# Point mutations in a minibinder against a GyrI-like protein

The target was a GyrI-like domain-containing protein from Chloroflexota.

Target sequence: MPTTTTAPRVEARPTQPTLGIRVRTPMKGMAQAVRALEDELFNWLDAHGIEATGPRLLRYHVIDMRGAMDIESCVPVATHHPGDGRVTPGELPAGRYAYLVYRGAGVAGNKVLVDWIKSNGSEWDAWDDPAGHAFACRYETYLTDPAVEPRKTRWDIEVAIRLIDGAALGR

Starting binder sequence: QLTEFQKKMRRLFRALMDDDYDAVDEYFDDDDDENEDIDDFLAKFMFLAFDNGDGDEVEDFIDSL

Computed backbone of the complex, before any changes:
Amino acid sequence: MPTTTTAPRVEARPTQPTLGIRVRTPMKGMAQAVRALEDELFNWLDAHGIEATGPRLLRYHVIDMRGAMDIESCVPVATHHPGDGRVTPGELPAGRYAYLVYRGAGVAGNKVLVDWIKSNGSEWDAWDDPAGHAFACRYETYLTDPAVEPRKTRWDIEVAIRLIDGAALGR
Amino acid sequence: QLTEFQKKMRRLFRALMDDDYDAVDEYFDDDDDENEDIDDFLAKFMFLAFDNGDGDEVEDFIDSL
Repeated sequence: MPTTTTAPRVEARPTQPTLGIRVRTPMKGMAQAVRALEDELFNWLDAHGIEATGPRLLRYHVIDMRGAMDIESCVPVATHHPGDGRVTPGELPAGRYAYLVYRGAGVAGNKVLVDWIKSNGSEWDAWDDPAGHAFACRYETYLTDPAVEPRKTRWDIEVAIRLIDGAALGR
Repeated sequence: QLTEFQKKMRRLFRALMDDDYDAVDEYFDDDDDENEDIDDFLAKFMFLAFDNGDGDEVEDFIDSL
């Protein structure tokens, strides 16, 4: 089934409070790790009577092919909540985001967005850190309920990357 | 000698670098879908690492699996 994407776009987004579980994990086994984190987070939210205000997110904090990937399974929430140390409060920072929605191969959807950002002379808000390549905010939003559609290649997934302030488009 | 998984990942990586999205879609158009989610997560994160590193690092990583 061919991968489809919406046209890449840029929009300003406000600060979004989150609750999440952030871990460092090797690339090998990451799919199972992410599913386990999602289950843990939703069980915790249910046990504490906290309602997410949108679909679950996967946030990429630091990408290090040779070491641990620093990722966070999280959900948007209406207001700040202190968590319990394992589940921690966070924020998707306000700023301009480049984004698209894809269905199909996630690697293809991510590459389309990244190539589009580069072709427009824009830069995402990221830096080299001793732990790897760190992002101010790069995340996916899983728009399709896996209970309704278990096949990930049929999910609608949004990928969004925060741009450097004042980044130009159309160059 | 490369495992079958390593061979698949190398082909996928080359398809991505060539912008051959038909070949990428064929990789994930297999009727056996039990490992598609795992392959997609791994391929996505390898691409993220490659975009911020170089292709030799990705190939070395694939060989280490």

Nothing was measured at the bench: all structures and effects on binding described here are computational predictions.

## 1. Asn52→Lys

The Asn52→Lys mutant ranked about level with the reference, meaning the best design so far, here the starting binder. Asn52, in a binder loop, had rested against the target's His133 and hydrogen-bonded to it, whereas lysine found no lasting partner. That hydrogen bond therefore seemed dispensable. The reference was kept.

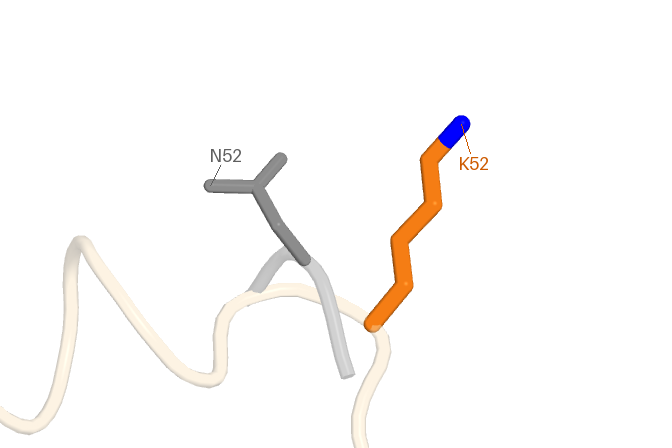
Asn52→Lys, with the old binder laid onto the new pose and the old side chain gray, the new one orange; target residues, blue in these close-ups, are too distant to be drawn here. In every panel, a dashed line is a polar contact in that particular model; the text follows the consensus of the predictions, so the two can differ.

## 2. Leu16→Arg

Replacing Leu16 with arginine made predicted binding far weaker. From the binder's first helix, leucine had packed against the target's Val107 and Lys111, with a backbone hydrogen bond to the latter. The mutant could not be placed reliably on the target, perhaps because a positive charge suited neither the nonpolar valine nor the positive lysine.

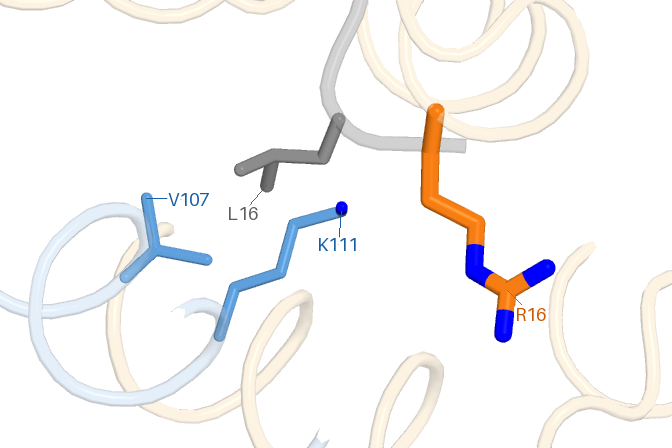
Leu16→Arg beside the target's Val107 and Lys111.

## 3. Leu16→Glu

Leu16→Glu also ranked far worse. Glutamate might in principle have paired with the target's Lys111, but no dependable binding arrangement emerged. Since both charges fared badly, the likely common cause was the loss of a hydrophobic side chain against the target's Val107 and the hydrocarbon stem of Lys111. Leucine stayed.

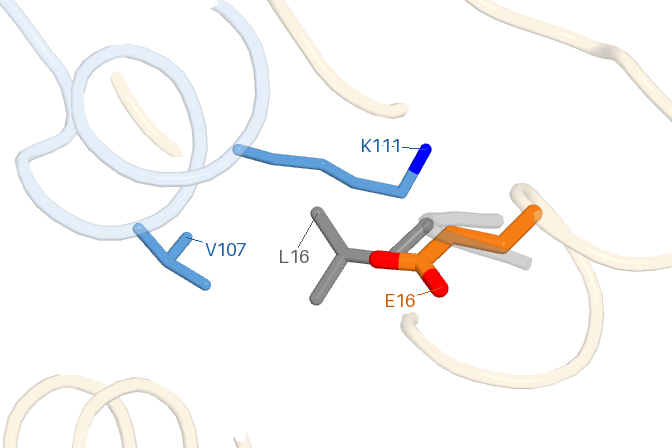
Leu16→Glu, with the mutant laid onto the reference pose near the target's Val107 and Lys111.

## 4. Ala49→Pro

Computed binding fell steeply with Ala49→Pro. The alanine, in the binder's third helix, had touched the target's Met65, while the mutant's position on the target was uncertain. Proline lacks an amide hydrogen and restricts the backbone, so it may have distorted the helix that supplied much of the interface.

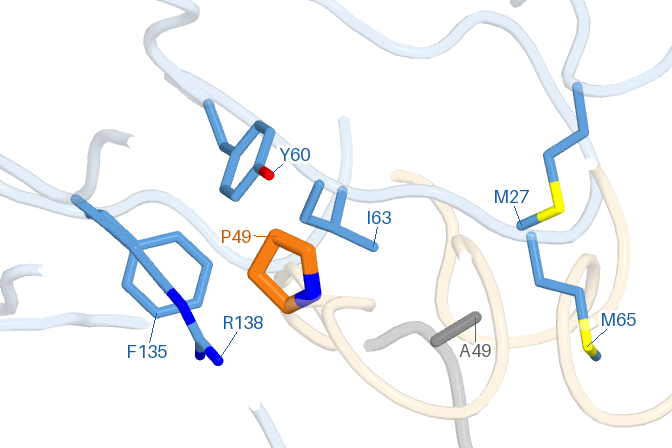
Ala49→Pro, with the mutant laid onto the reference pose among the target's Met27, Tyr60, Ile63, Met65, Phe135 and Arg138.

## 5. Asp51→Tyr

Asp51→Tyr was predicted to destabilize the complex severely. In the loop after the binder's third helix, aspartate had formed a salt bridge with the target's Lys118. Tyrosine removed the charge and added a bulky ring, either of which could explain why no convincing bound arrangement was found.

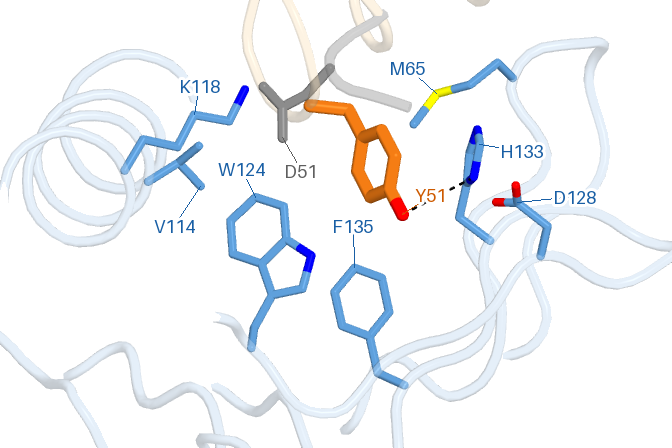
Asp51→Tyr with the target's Met65, Val114, Lys118, Trp124, Asp128, His133 and Phe135.

## 6. Phe28→Ile

Exchanging Phe28 for isoleucine left the ranking essentially unchanged. Both side chains lay against the target's Ala105 from the binder's second helix, suggesting that this contact did not require an aromatic ring. A few contacts elsewhere were traded without net benefit, and the mutation was not adopted.

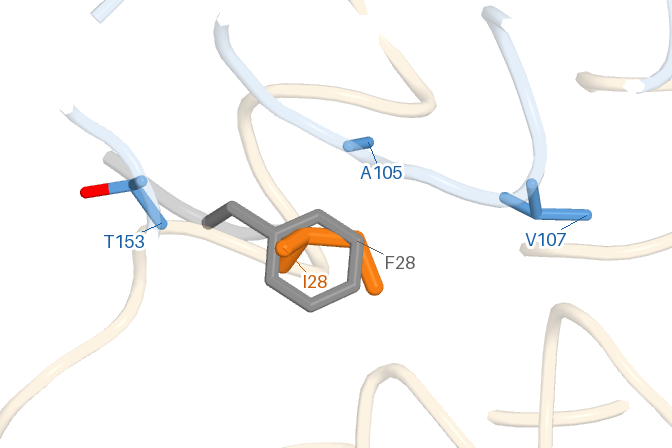
Phe28→Ile near the target's Ala105, Val107 and Thr153.

## 7. Phe47→Glu

The Phe47→Glu mutant ranked lower than the reference. Phenylalanine, in the third helix, had covered the target's Val107, Asn110, Lys111 and Val114. The mutant docked differently, with glutamate against the target's Met65 and in a salt bridge with Arg66. The new ion pair apparently could not compensate for abandoning the original, largely nonpolar patch.

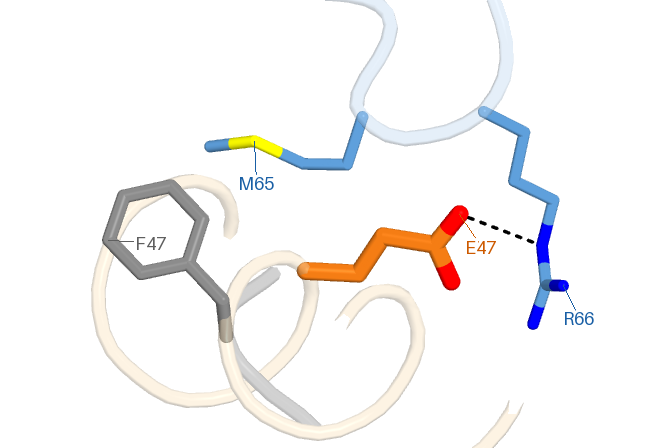
Phe47→Glu, with the old binder laid onto the new pose beside the target's Met65 and Arg66.

## 8. Ala49→Gly

With Ala49→Gly, predicted binding was much weaker. Glycine removed the methyl group that had met the target's Met65, and the complex could no longer be modelled with confidence. Glycine loosens a backbone and proline constrains it, but both disfavor helices, so alanine probably mattered for the helix as well as for its small contact.

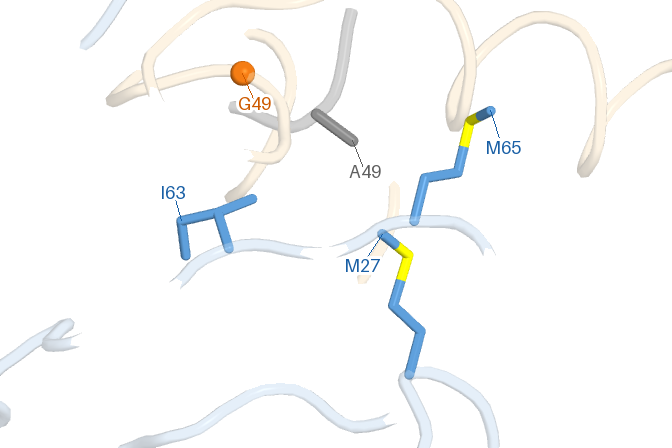
Ala49→Gly, with the mutant laid onto the reference pose near the target's Met27, Ile63 and Met65.

## 9. Tyr21→Trp

Computed binding went down when Tyr21 became tryptophan. In the second helix, tyrosine had packed against the target's Ala108; the larger ring kept that contact and also reached Lys111. Elsewhere, the binder's Glu57 lost its salt bridge to the target's Arg66, but the same loss had been harmless with Phe28→Ile. The contacts thus gave no clear explanation, and the starting binder remained the reference.

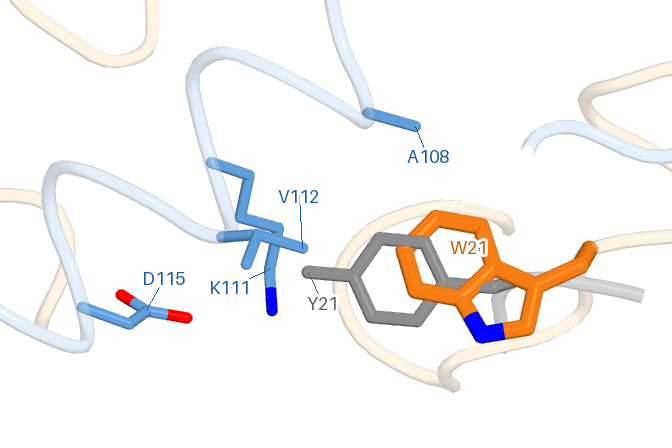
Tyr21→Trp with the target's Ala108, Lys111, Val112 and Asp115.

## 10. Met46→Ile

Met46→Ile was predicted to stabilize the complex. At this position in the third helix, both side chains only grazed the target's Met27. The differences lay elsewhere: the binder's Asp51 switched its salt bridge from the target's Lys118 to Arg138, while the binder's Glu57 and Phe61 lost contacts with the target's Arg66 and Met65, respectively.

The benefit was probably indirect, with the branched, less flexible isoleucine perhaps altering how the helix sat within the binder. This mutant became the reference.

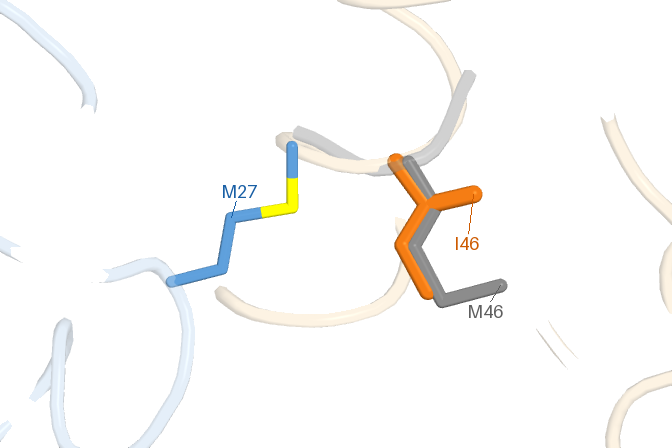
Met46→Ile next to the target's Met27.

## 11. Tyr21→His

Histidine in place of Tyr21 ranked far below the new reference. Tyrosine now lay against both Ala108 and Val112 of the target, but the smaller, more polar histidine held no persistent contact. The binder's Asp51 also lost its salt bridge to the target's Arg138. Given the tryptophan result, the site seemed to prefer a ring of tyrosine's size and character over simply any aromatic group.

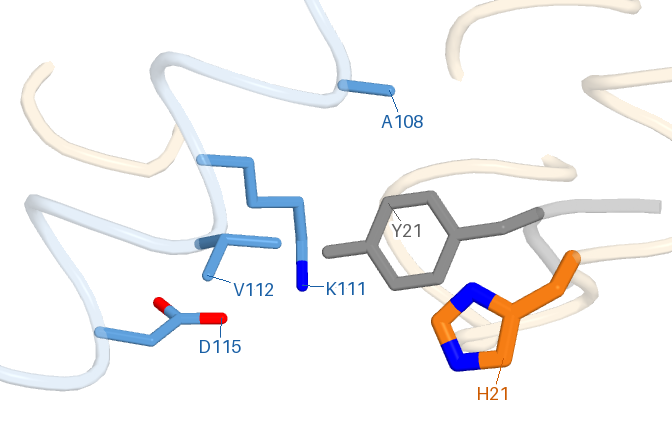
Tyr21→His with the target's Ala108, Lys111, Val112 and Asp115.

## 12. Glu57→Thr

Predicted binding was weaker for Glu57→Thr. Neither the reference glutamate, in the fourth helix, nor the threonine engaged the target consistently. The binder's Phe45 and Phe61 even gained contacts, with the target's Ile63 and Met65 respectively. Contacts did not account for the decline, which might have reflected the lost charge or threonine's poorer fit to a helix.

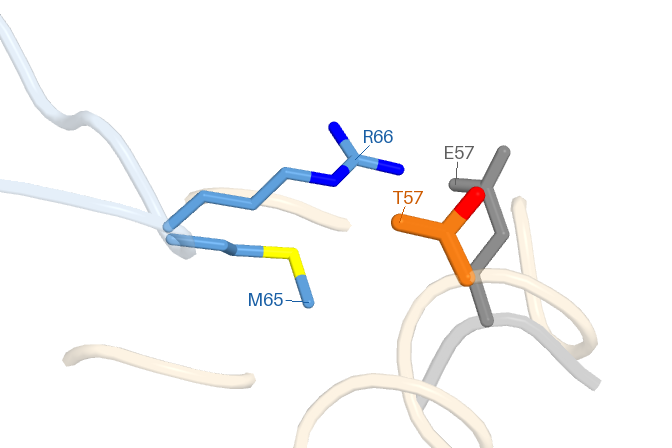
Glu57→Thr near the target's Met65 and Arg66.

## 13. Asp37→Glu

Lengthening Asp37 to glutamate lowered the ranking. This loop residue, just ahead of the third helix, had no regular target partner in either the reference or the mutant. The nearby binder residue Asp40, however, lost its salt bridge to the target's Lys152. The shorter aspartate may have helped shape the loop that positioned Asp40.

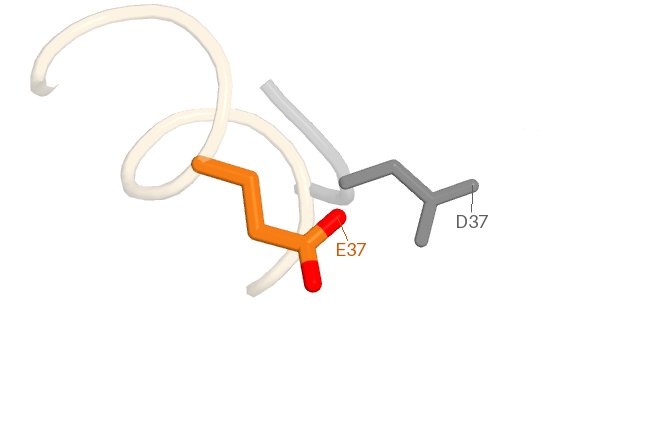
Asp37→Glu, with the old binder laid onto the new pose and no target residue near enough to be drawn.

## 14. Asp40→Ser

Asp40→Ser caused a large drop in computed binding. Early in the third helix, aspartate had hydrogen-bonded to the backbone of the target's Gly106 and formed a salt bridge with Lys152. Serine, shorter and uncharged, merely brushed the target's Met30 and Lys152. The binder shifted, and its Phe41 left the target's Ala31 and Val34. New contacts from the first helix did not make up the difference, suggesting that Asp40 had served as a polar anchor.

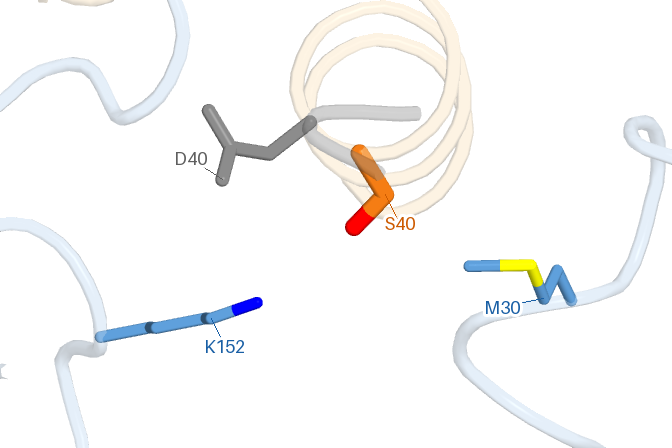
Asp40→Ser, with the old binder laid onto the new pose near the target's Met30 and Lys152.

## 15. Leu42→Thr

The Leu42→Thr mutation made little difference to predicted binding. Threonine preserved leucine's contact from the third helix to the target's Met27, presumably through its methyl group. The binder's Phe45 gained packing while its Phe41 and Phe47 lost some, changes that may have cancelled out. Leucine was retained.

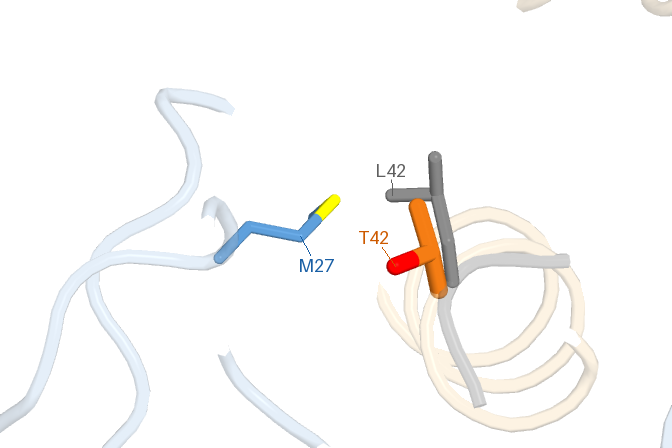
Leu42→Thr beside the target's Met27.

## 16. Asp51→Glu

The Asp51→Glu mutant ranked higher than the reference. Aspartate had made a backbone hydrogen bond to the target's Lys118, packed against Trp124 and formed a salt bridge with Arg138. Glutamate kept all of these, added a hydrogen bond to Trp124 and reached Val114. Elsewhere, the binder's Phe45 gained contact with the target's Ile63 and Ile71.

The extra methylene probably gave the carboxylate better reach while preserving the charge that tyrosine had removed. The mutant, carrying both Ile46 and Glu51, became the reference.

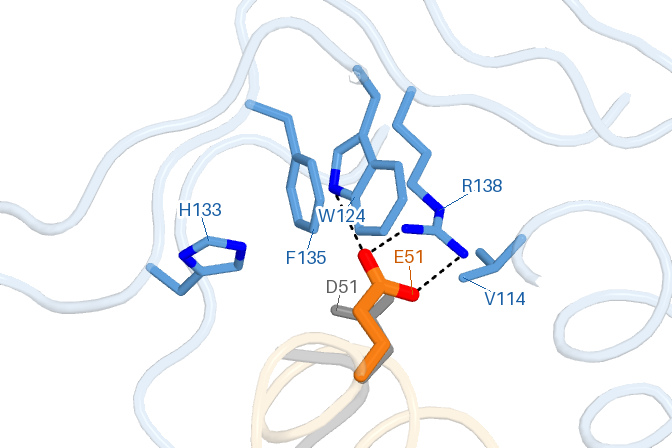
Asp51→Glu among the target's Val114, Trp124, His133, Phe135 and Arg138.

## 17. Ile46→Met

The reversion Ile46→Met was predicted to destabilize the complex greatly. Isoleucine had made only glancing contact with the target's Met65, and methionine made none that lasted. The binder's Phe13 and Phe28, in the first and second helices, both came away from the target's Val107. These distant losses again suggested that Ile46 acted through the arrangement of the binder's helices, and it was kept.

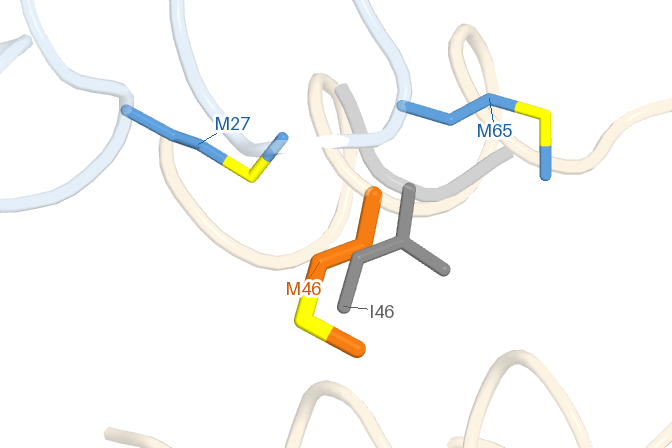
Ile46→Met near the target's Met27 and Met65.

## 18. Glu57→Val

Valine at Glu57 ranked worse. Again, neither residue had a stable target contact, and a new contact between the binder's Phe50 and the target's Met65 did not explain the decline. Valine and threonine are both uncharged and β-branched, so the results could not distinguish a need for charge from a need for a helix-favoring residue.

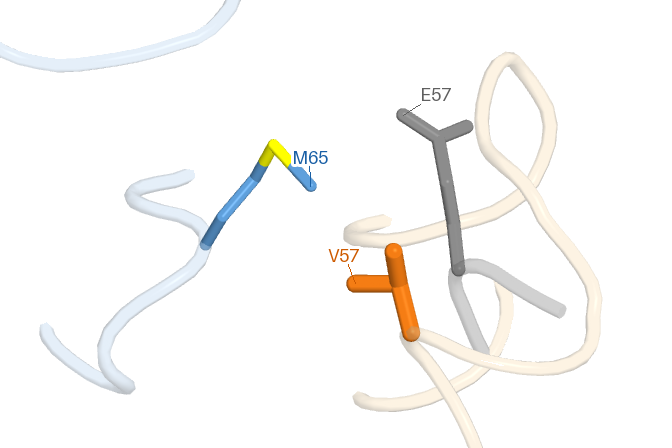
Glu57→Val near the target's Met65.

## 19. Ala43→Gly

Computed binding went down sharply with Ala43→Gly. Alanine had packed against the target's Val107 from the third helix. In the mutant, the binder moved and glycine formed a backbone hydrogen bond to the target's Arg138. The binder's Asp39 took over from Asp40 in bonding to the backbone of the target's Gly106. Losing the methyl group probably both loosened the helix and removed a contact that had held it in register.

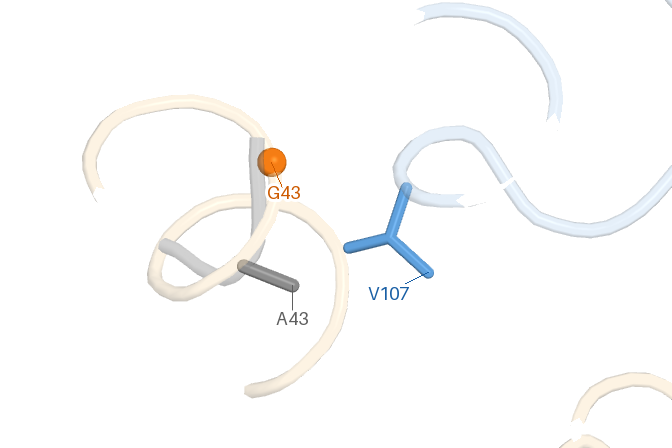
Ala43→Gly, with the old binder laid onto the new pose beside the target's Val107.

## The final design

The best design was mutant 16, which combined Met46→Ile and Asp51→Glu. It ranked far above the starting binder, and its interface was predicted with confidence.

Final binder sequence: QLTEFQKKMRRLFRALMDDDYDAVDEYFDDDDDENEDIDDFLAKFIFLAFENGDGDEVEDFIDSL

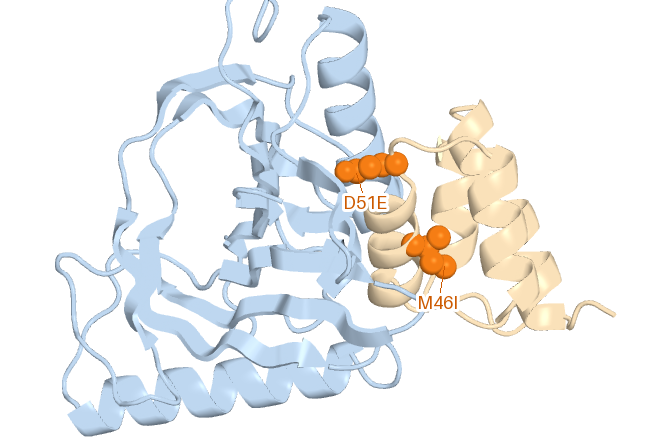
The final complex, with the target pale blue, the binder pale orange and the side chains that differ from the start as orange spheres.

## What the target wants from a binder

The predictions favored nonpolar cover for the target's helical face from Val107 to Val114, supplied by the binder's Leu16, Tyr21, Ala43 and Phe47. They also favored acidic residues at both ends of the binder's third helix: Asp40 for the target's Gly106 backbone and Lys152, and Glu51 for its Trp124 and Arg138.

Between these anchors, the binder's Phe41, Phe45 and Leu48 packed against the target, while its Lys44 bonded to the target's Tyr60 and Glu140. These residues were never mutated, so their importance was inferred from the structure alone. Ile46, Asp37 and Glu57 were preferred despite little direct contact, whereas binder positions 28, 42 and 52 each tolerated the substitution tried.

The predictions argued against charges at binder positions 16 and 47, a larger or more polar ring at 21, loss of the acid at 40 or 51, and helix-breaking residues in place of Ala43 or Ala49.